# Reading a nanobody interface on an excisionase-family protein

A tryptophan, the only one in the target, sits on a helix at the binding site. The site also takes in a short lysine-bearing loop, a helix carrying glutamates, and the tail that follows it. The target is an excisionase-family DNA binding domain-containing protein from Actinomycetes, and the binder is a nanobody (VHH) of 119 residues.

Target sequence: MTNPRHRTDNEQLLTPSEVATLFRVDPKTVTRWAKAGKLTSIRTLGGHRRYRESEVRSLLEGNTNHTLG

Starting nanobody: QVKLQESGGGLVQPGESLTLSCAVSVRSLSGFQMGWYRQAPGKQREMVASILILGGTNYLDSVKGRFTVSRDNTKNTVKLQMNSLKPEDTAIYYCNAARYKGGGWYDYWGQGTQVTVSS

Predicted structure:
């Protein structure tokens, strides 16, 4: 049982709580967004949701550079 | 302001394919999460497929492997390729554009296009 040593660049993955902090919402709201298809969630082996930092940053950067969200 | 126009719906037999298209009147799609939703009579609207700002996709479990969403930011269009259609896919299909702004999501909807799969 091994992954090949072929690498890929690591993408920082965020927990629901970390995303929630960036958006100033509670983590259940982040999960609701993912279920509504507004974020791509990645499941860990334990079934926990993770989010790509690049996607989250794109939402914050592109739409709120000069305003609080 | 943001207008969405769906096309490509129709009546087909089970097992056939359709391609839905959504033309979006915006300067650039690059800031929008795009999606397809459907609503059958007597049921709640459900997300079918979405394609996000950086190209990530989400699919309803019952359509995985049969439906493919894509976007063309040069033409400001979003498409839904629907293969192996089943009677349970019968619904009005809506294009959705969503932007996160000012602490909330703003959603824009088309008027919908009917897809009917007769059995």
């Amino acid at each position: 049982m091994t992954n090949p040593r072929h690498r890929t660049d690591n993408e920082q993955l965020l927990t629901p709580s970390e995303v929630a902090t960036l958006f100033r919402v509670d983590p259940k709201t982040v999960t609701r967004w993912a279920k509504a298809g507004k974020l791509t969630s990645i499941r860990t082996l334990g079934g926990h949701r993770r989010y790509r930092e690049s996607e989250v940053r794109s939402l914050l950067e592109g739409n709120t550079n000069h305003t609080l969200g | 302001q943001v207008k969405l126009q769906e096309s490509g719906g129709g009546l087909v037999q089970p097992g056939e394919s359709l391609t839905l298209s959504c033309a979006v009147s915006v300067r650039s799609l690059s800031g929008f999460q795009m999606g397809w939703y459907r609503q059958a009579p007597g049921k709640q609207r459900e997300m079918v497929a979405s394609i996000l700002i950086l190209g990530g996709t989400n699919y309803l479990d019952s359509v995985k492997g049969r439906f493919t969403v894509s976007r063309d930011n040069t033409k400001n269009t979003v498409k839904l390729q629907m293969n192996s259609l089943k009677p349970e896919d019968t619904a009005i299909y809506y294009c959705n554009a969503a932007r996160y702004k000012g602490g909330g999501w703003y959603d824009y909807w088309g008027q919908g296009t009917q897809v009917t799969v007769s059995s």

Every structure here, and every gain, loss or tie, is computed rather than measured. Numbering runs sequentially along each chain, not by an antibody scheme, and residues belong to the binder unless marked as the target's. Each trial alters the template, meaning the best design so far.

At the start, Y100 in CDR3 lies against target F23 and W33, W105 against target W33, K38 and L59, and D107 forms a salt bridge with target K38. CDR2 covers the target's G37–T40 loop and the neighbouring helix.

## CDR1 and CDR3 at the helix end

How would binding shift if the binder took on G31Y and K101Y? It is predicted to strengthen. Where G31 has no steady partner, Y31 rests on target G62 and N65 and hydrogen-bonds to the latter. K101 only grazes target N63, whereas Y101 settles against it and hydrogen-bonds to target H66. R99 and G103 also gain hydrogen bonds. A broad ring with a polar tip plausibly suits this polar stretch, and both tyrosines enter the template.

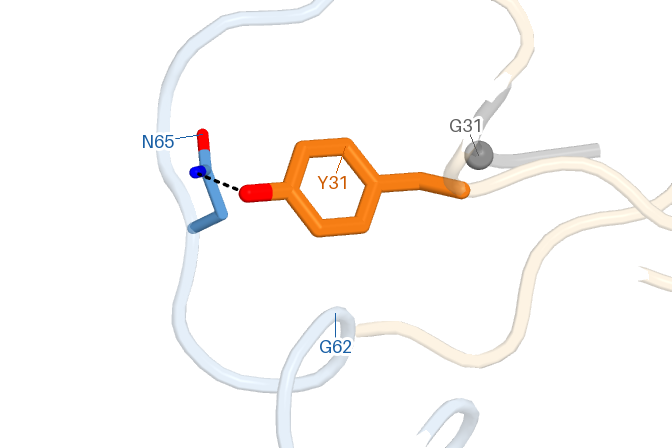
G31Y beside target G62 and N65, with the old residue gray, the new one orange and the target's residues blue. Only one of the repeated predictions is pictured each time, with dashes for its possible hydrogen bonds; a bond that most other predictions lack is treated as absent in the text.

## CDR2 and CDR3 around the short loop

How does the L52S, N58D variant bind compared with the template? About as well, by prediction. Serine gives up leucine's packing on target K38, L39, T40 and E55, D58 leaves target G37, and S50 loses its hydrogen bond there. New contacts may compensate, from Q33 to target E55 and from Y101 to target H66 and L68. The template stays as it is.

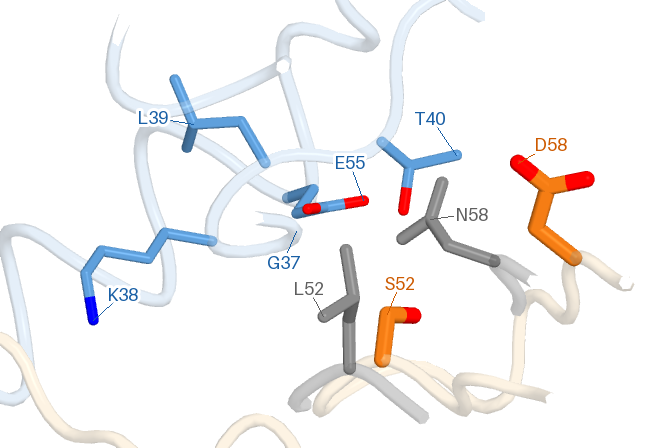
L52S and N58D with target G37, K38, L39, T40 and E55.

Would you expect G56L and W105F to help the binder engage the target? No, they are expected to hinder it. In the template, G56 only brushes target T40 and E55, while W105 spans target W33, K38 and L59. A smaller ring may cover that patch less well, but the variant has no reliable pose to confirm this.

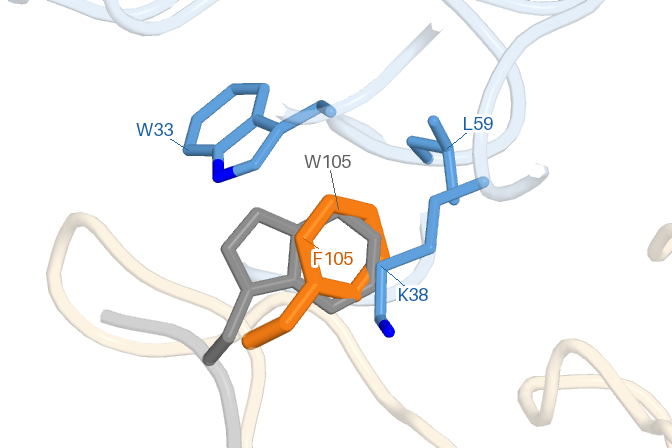
W105F with target W33, K38 and L59.

True or false: L52H with G102T would boost affinity? False; predicted affinity goes down, and the variant cannot be placed with confidence. The template's L52 lies on the short loop, and G102 hydrogen-bonds through its backbone to target N63. Since serine is tolerated at 52 alongside N58D, suspicion falls on branched threonine restricting CDR3, though histidine may also fit poorly.

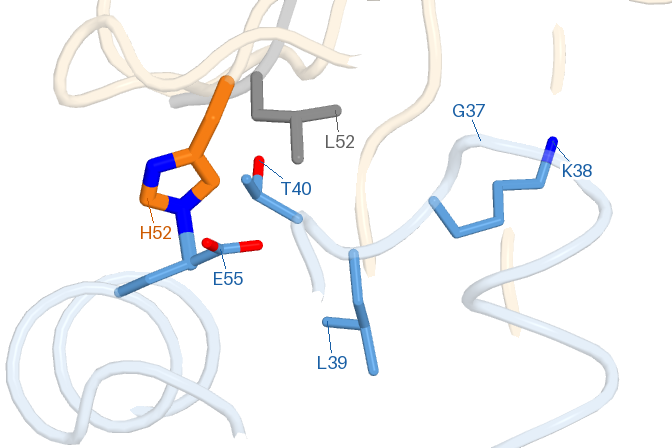
L52H with target G37, K38, L39, T40 and E55.

## CDR1 along the helix

Where does the S30R, Q33N variant stand relative to the template? Ahead, in predicted binding. S30 has no lasting contact, but the long, positive R30 reaches target E61 to form a salt bridge. N33 keeps glutamine's hydrogen bond to the backbone of target K38 while losing contact with target L59. Y31 now engages target E61 too, and L54 meets target E55. Both substitutions carry forward.

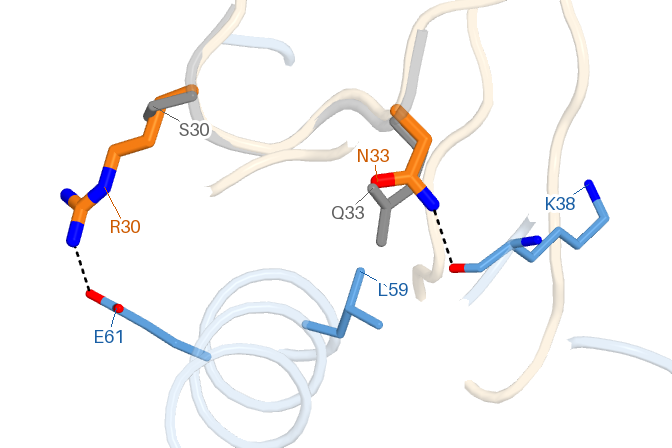
Q33N and S30R with target K38, L59 and E61.

Weaker or stronger: the binder with Y31G and Y101L? Weaker, as modelled. Glycine surrenders the contacts with target E61, G62 and N65, and leucine keeps target N63 but loses target N65 and H66. The R30 salt bridge and an R99 hydrogen bond also go, which suggests that the tyrosines help position their neighbours. N58 regains target G37, evidently too little to compensate.

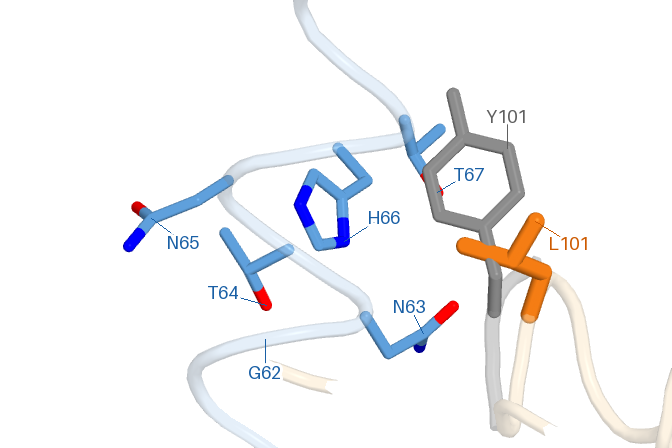
Y101L with target G62 through T67.

## The patch around target W33

How would binding shift with S28Y and W105E? It is predicted to weaken greatly, with no dependable pose. S28 merely skims target L68, whereas W105 lies on target W33, K38 and L59. Glutamate might seem a match for that lysine, but it probably cannot replace a broad nonpolar ring. A cost from Y28 remains possible.

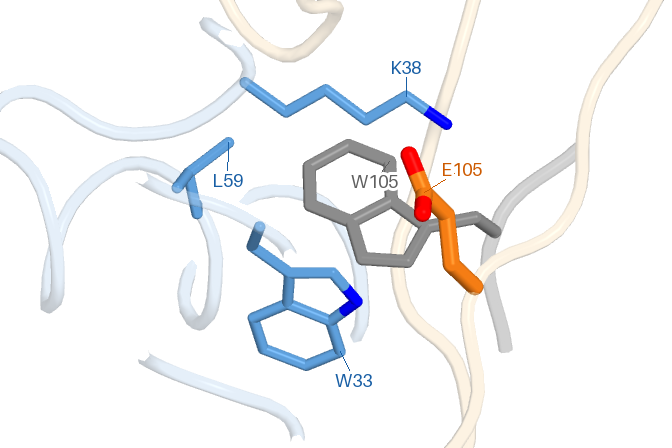
W105E with target W33, K38 and L59.

How does the Y31H, Y100D variant bind compared with the template? Far more weakly, by prediction, and its placement is uncertain. Y100 packs against target F23, W33 and N63, so aspartate would put a small charged group on a largely aromatic surface. Histidine may also fall short of Y31's hydrogen bonds to target E61 and N65.

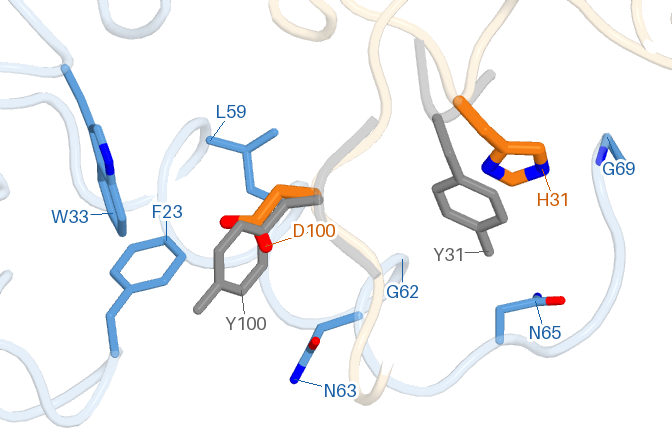
Y100D and Y31H laid onto the template's pose, with target F23, W33, L59, G62, N63, N65 and G69.

## The rim of the interface

Would you expect L54M and D107Q to help engagement? Yes, they are predicted to help, and both join the template. L54 touches target S54 and E55, and M54 only the latter. Q107 gives up the salt bridge with target K38, and Y101 loses its packing on target N63. These contacts do not explain the gain.

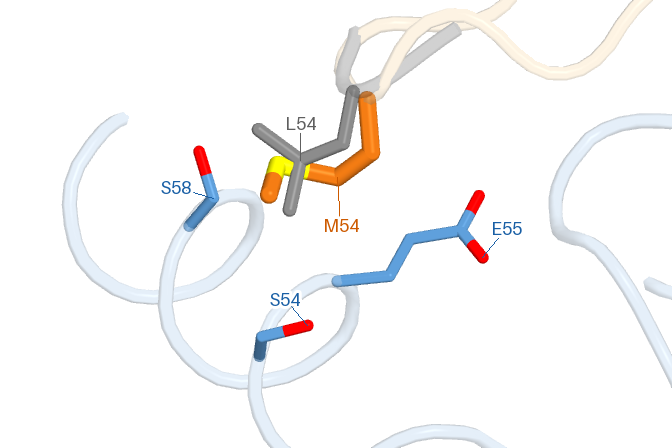
L54M with target S54, E55 and S58.

True or false: F32Y with N58K would raise affinity? False; computed affinity falls sharply, and no trustworthy pose emerges. F32 hardly reaches target L68 and N58 has no steady partner, so lost contacts offer little explanation. The added hydroxyl might disturb CDR1's own packing, or the lysine might be unwelcome near target K38.

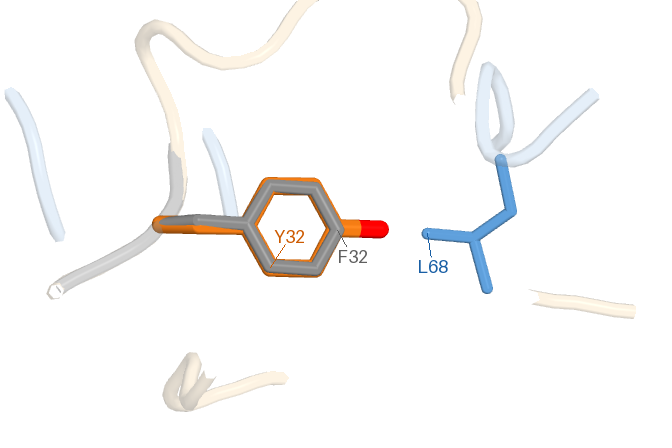
F32Y laid onto the template's pose, with target L68.

Where does the F32Y, G56E variant stand against the template? Far behind in predicted binding, again without a credible pose. G56 holds no steady contact, and F32 has only its glancing one with target L68. F32Y is common to both setbacks, which makes it a suspect, but it is never tested alone.

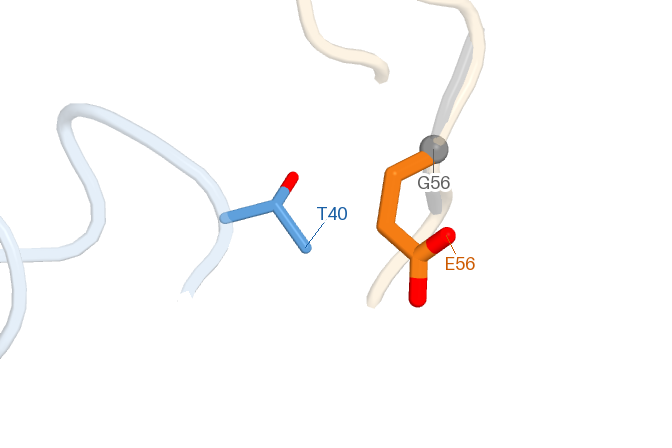
G56E laid onto the template's pose, with target T40.

## The helix face and the tail

Weaker or stronger: the binder with V26I and Y101L? Much weaker in the prediction, which settles on no clear pose. V26 scarcely meets target L68, while Y101 lies along target N65 and H66 and hydrogen-bonds to the histidine. Leucine has neither ring nor hydroxyl, making it the likelier cause.

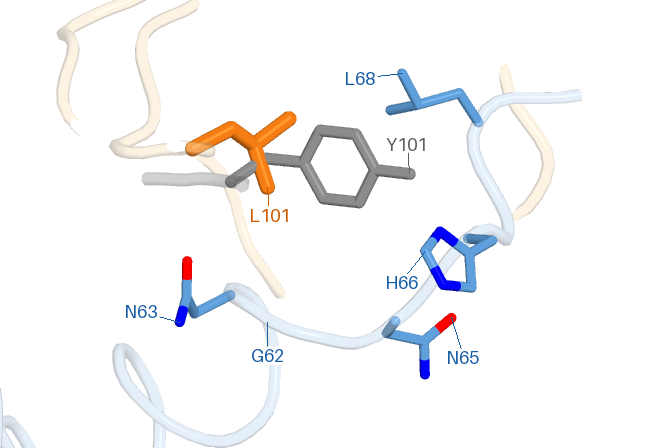
Y101L laid onto the template's pose, with target G62, N63, N65, H66 and L68.

How would binding shift with L52M and I53N? It is expected to weaken greatly. M52 loses leucine's contact with target L39. I53 rests on target S58 and L59, whereas N53 keeps only the latter and hydrogen-bonds to its backbone. The pose shifts, and M54 leaves target E55. The new polar bond seems a poor exchange for CDR2's nonpolar fit.

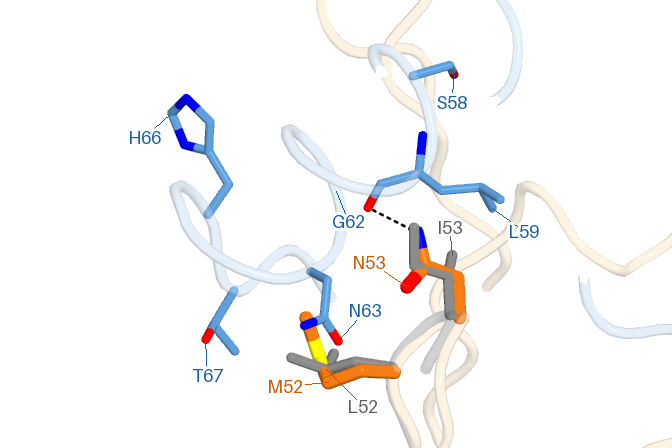
L52M and I53N, with the old binder laid onto the new pose, near target S58, L59, G62, N63, H66 and T67.

How does the R99K, G102N variant compare with the template? Its modelled binding is far weaker. R99 hydrogen-bonds to the backbone of target G62 and N65 and leans on target L68; lysine, lacking arginine's forked donor group, bonds only to the backbone of target T67. N102 keeps a hydrogen bond to target N63 but loses glycine's backbone-to-backbone pairing, and G103 lets go of that residue. R27 and Y101 lose tail contacts too.

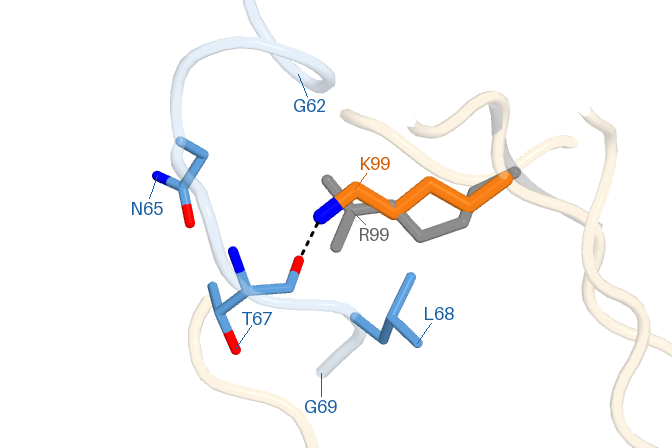
R99K with target G62, N65, T67, L68 and G69.

Would you expect G102H and Y108L to help? No, they are predicted to hinder engagement. Like asparagine, H102 loses the backbone-to-backbone bond with target N63, suggesting that this turn depends on glycine's flexibility. L108 drops a marginal contact with target L68. R99 and Y106 gain contacts farther along the tail, but Y31 and R99 lose their hydrogen bonds to target N65.

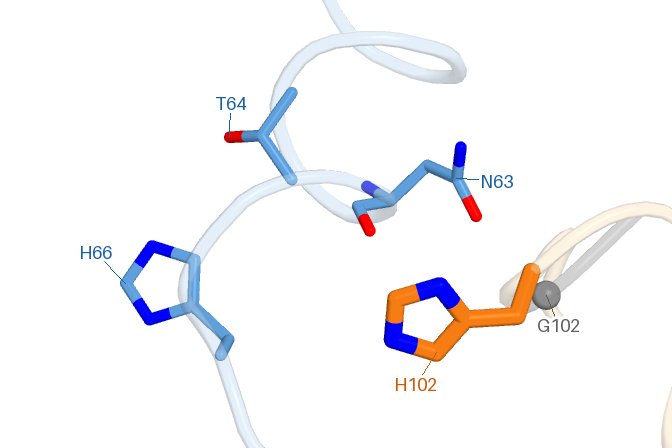
G102H with target N63, T64 and H66.

## The tyrosines of CDR1 and CDR3

True or false: N33H with Y100D would boost affinity? False; predicted affinity drops steeply, and the pose is unresolved. Histidine may not reproduce N33's hydrogen bond to the backbone of target K38, and aspartate again removes the ring lying on target F23 and W33. Large losses with different partners point toward Y100D without isolating it.

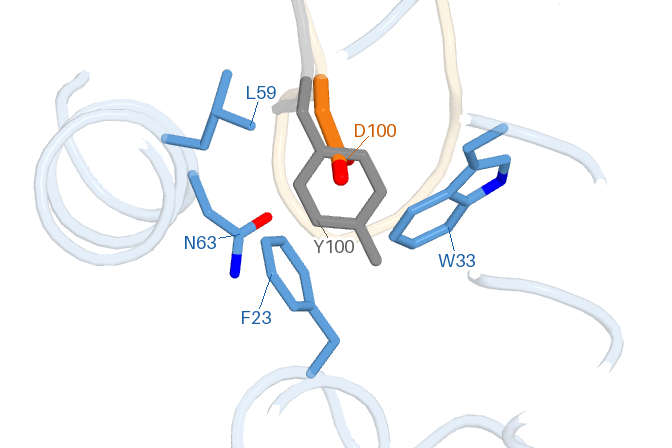
Y100D laid onto the template's pose, with target F23, W33, L59 and N63.

Where do Y31G and Y101L leave the binder, now that the template carries M54 and Q107? Far behind in computed binding, this time with no reliable pose. The pair removes the side chains that hydrogen-bond to target E61, N65 and H66. The loss is larger than before, so its size appears to depend on the rest of the binder.

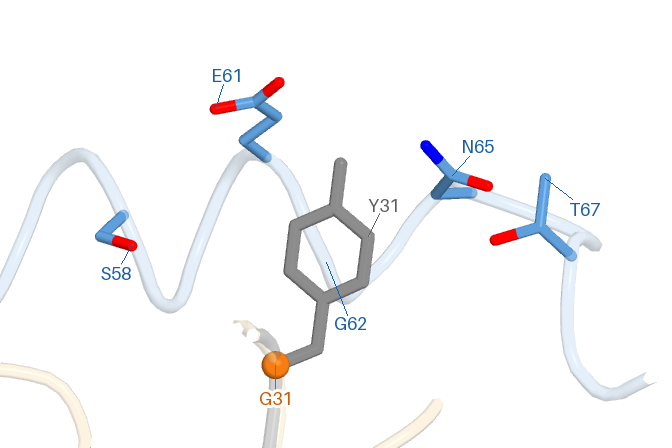
Y31G laid onto the template's pose, with target S58, E61, G62, N65 and T67.

## The whole interface

The best design carries S30R, G31Y, Q33N, L54M, K101Y and D107Q. It is predicted to bind far better than the starting nanobody, with moderate confidence in the modelled interface.

Final sequence: QVKLQESGGGLVQPGESLTLSCAVSVRSLRYFNMGWYRQAPGKQREMVASILIMGGTNYLDSVKGRFTVSRDNTKNTVKLQMNSLKPEDTAIYYCNAARYYGGGWYQYWGQGTQVTVSS

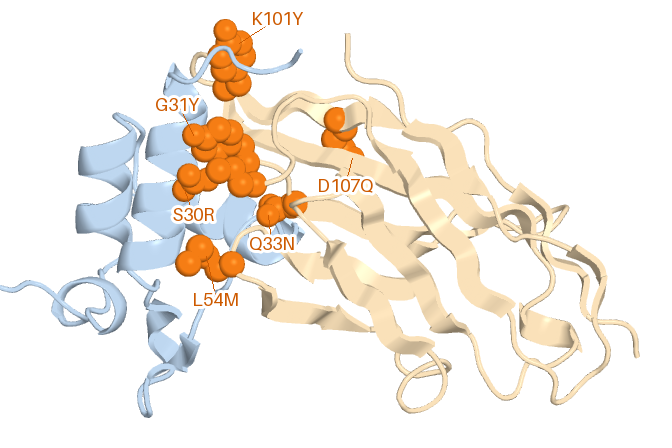
The final complex, with the target pale blue, the binder pale orange and the side chains that differ from the start as orange spheres.

Because the substitutions come in pairs, each position's preference is an inference. The predictions favor large aromatics, Y100 and W105, on the patch formed by target F23, W33, K38 and L59. Along target E61 to H66 they favor rings that also hydrogen-bond, Y31 and Y101, with R30 supplying a positive charge for the glutamate. Arginine at 99 and glycine at 102 hold the target's backbone there, as N33 does at the short loop. In CDR2, nonpolar I53 and M54 suit the helix face, while the packing of L52 appears negotiable, as does the salt bridge at 107.

The predictions argue against shrinking the interface aromatics or replacing them with acids, giving position 102 a side chain, and trading CDR2's helix packing for a polar bond. They also counsel caution at F32 and G56, where every variant tried fares worse even though these residues make little contact with the target.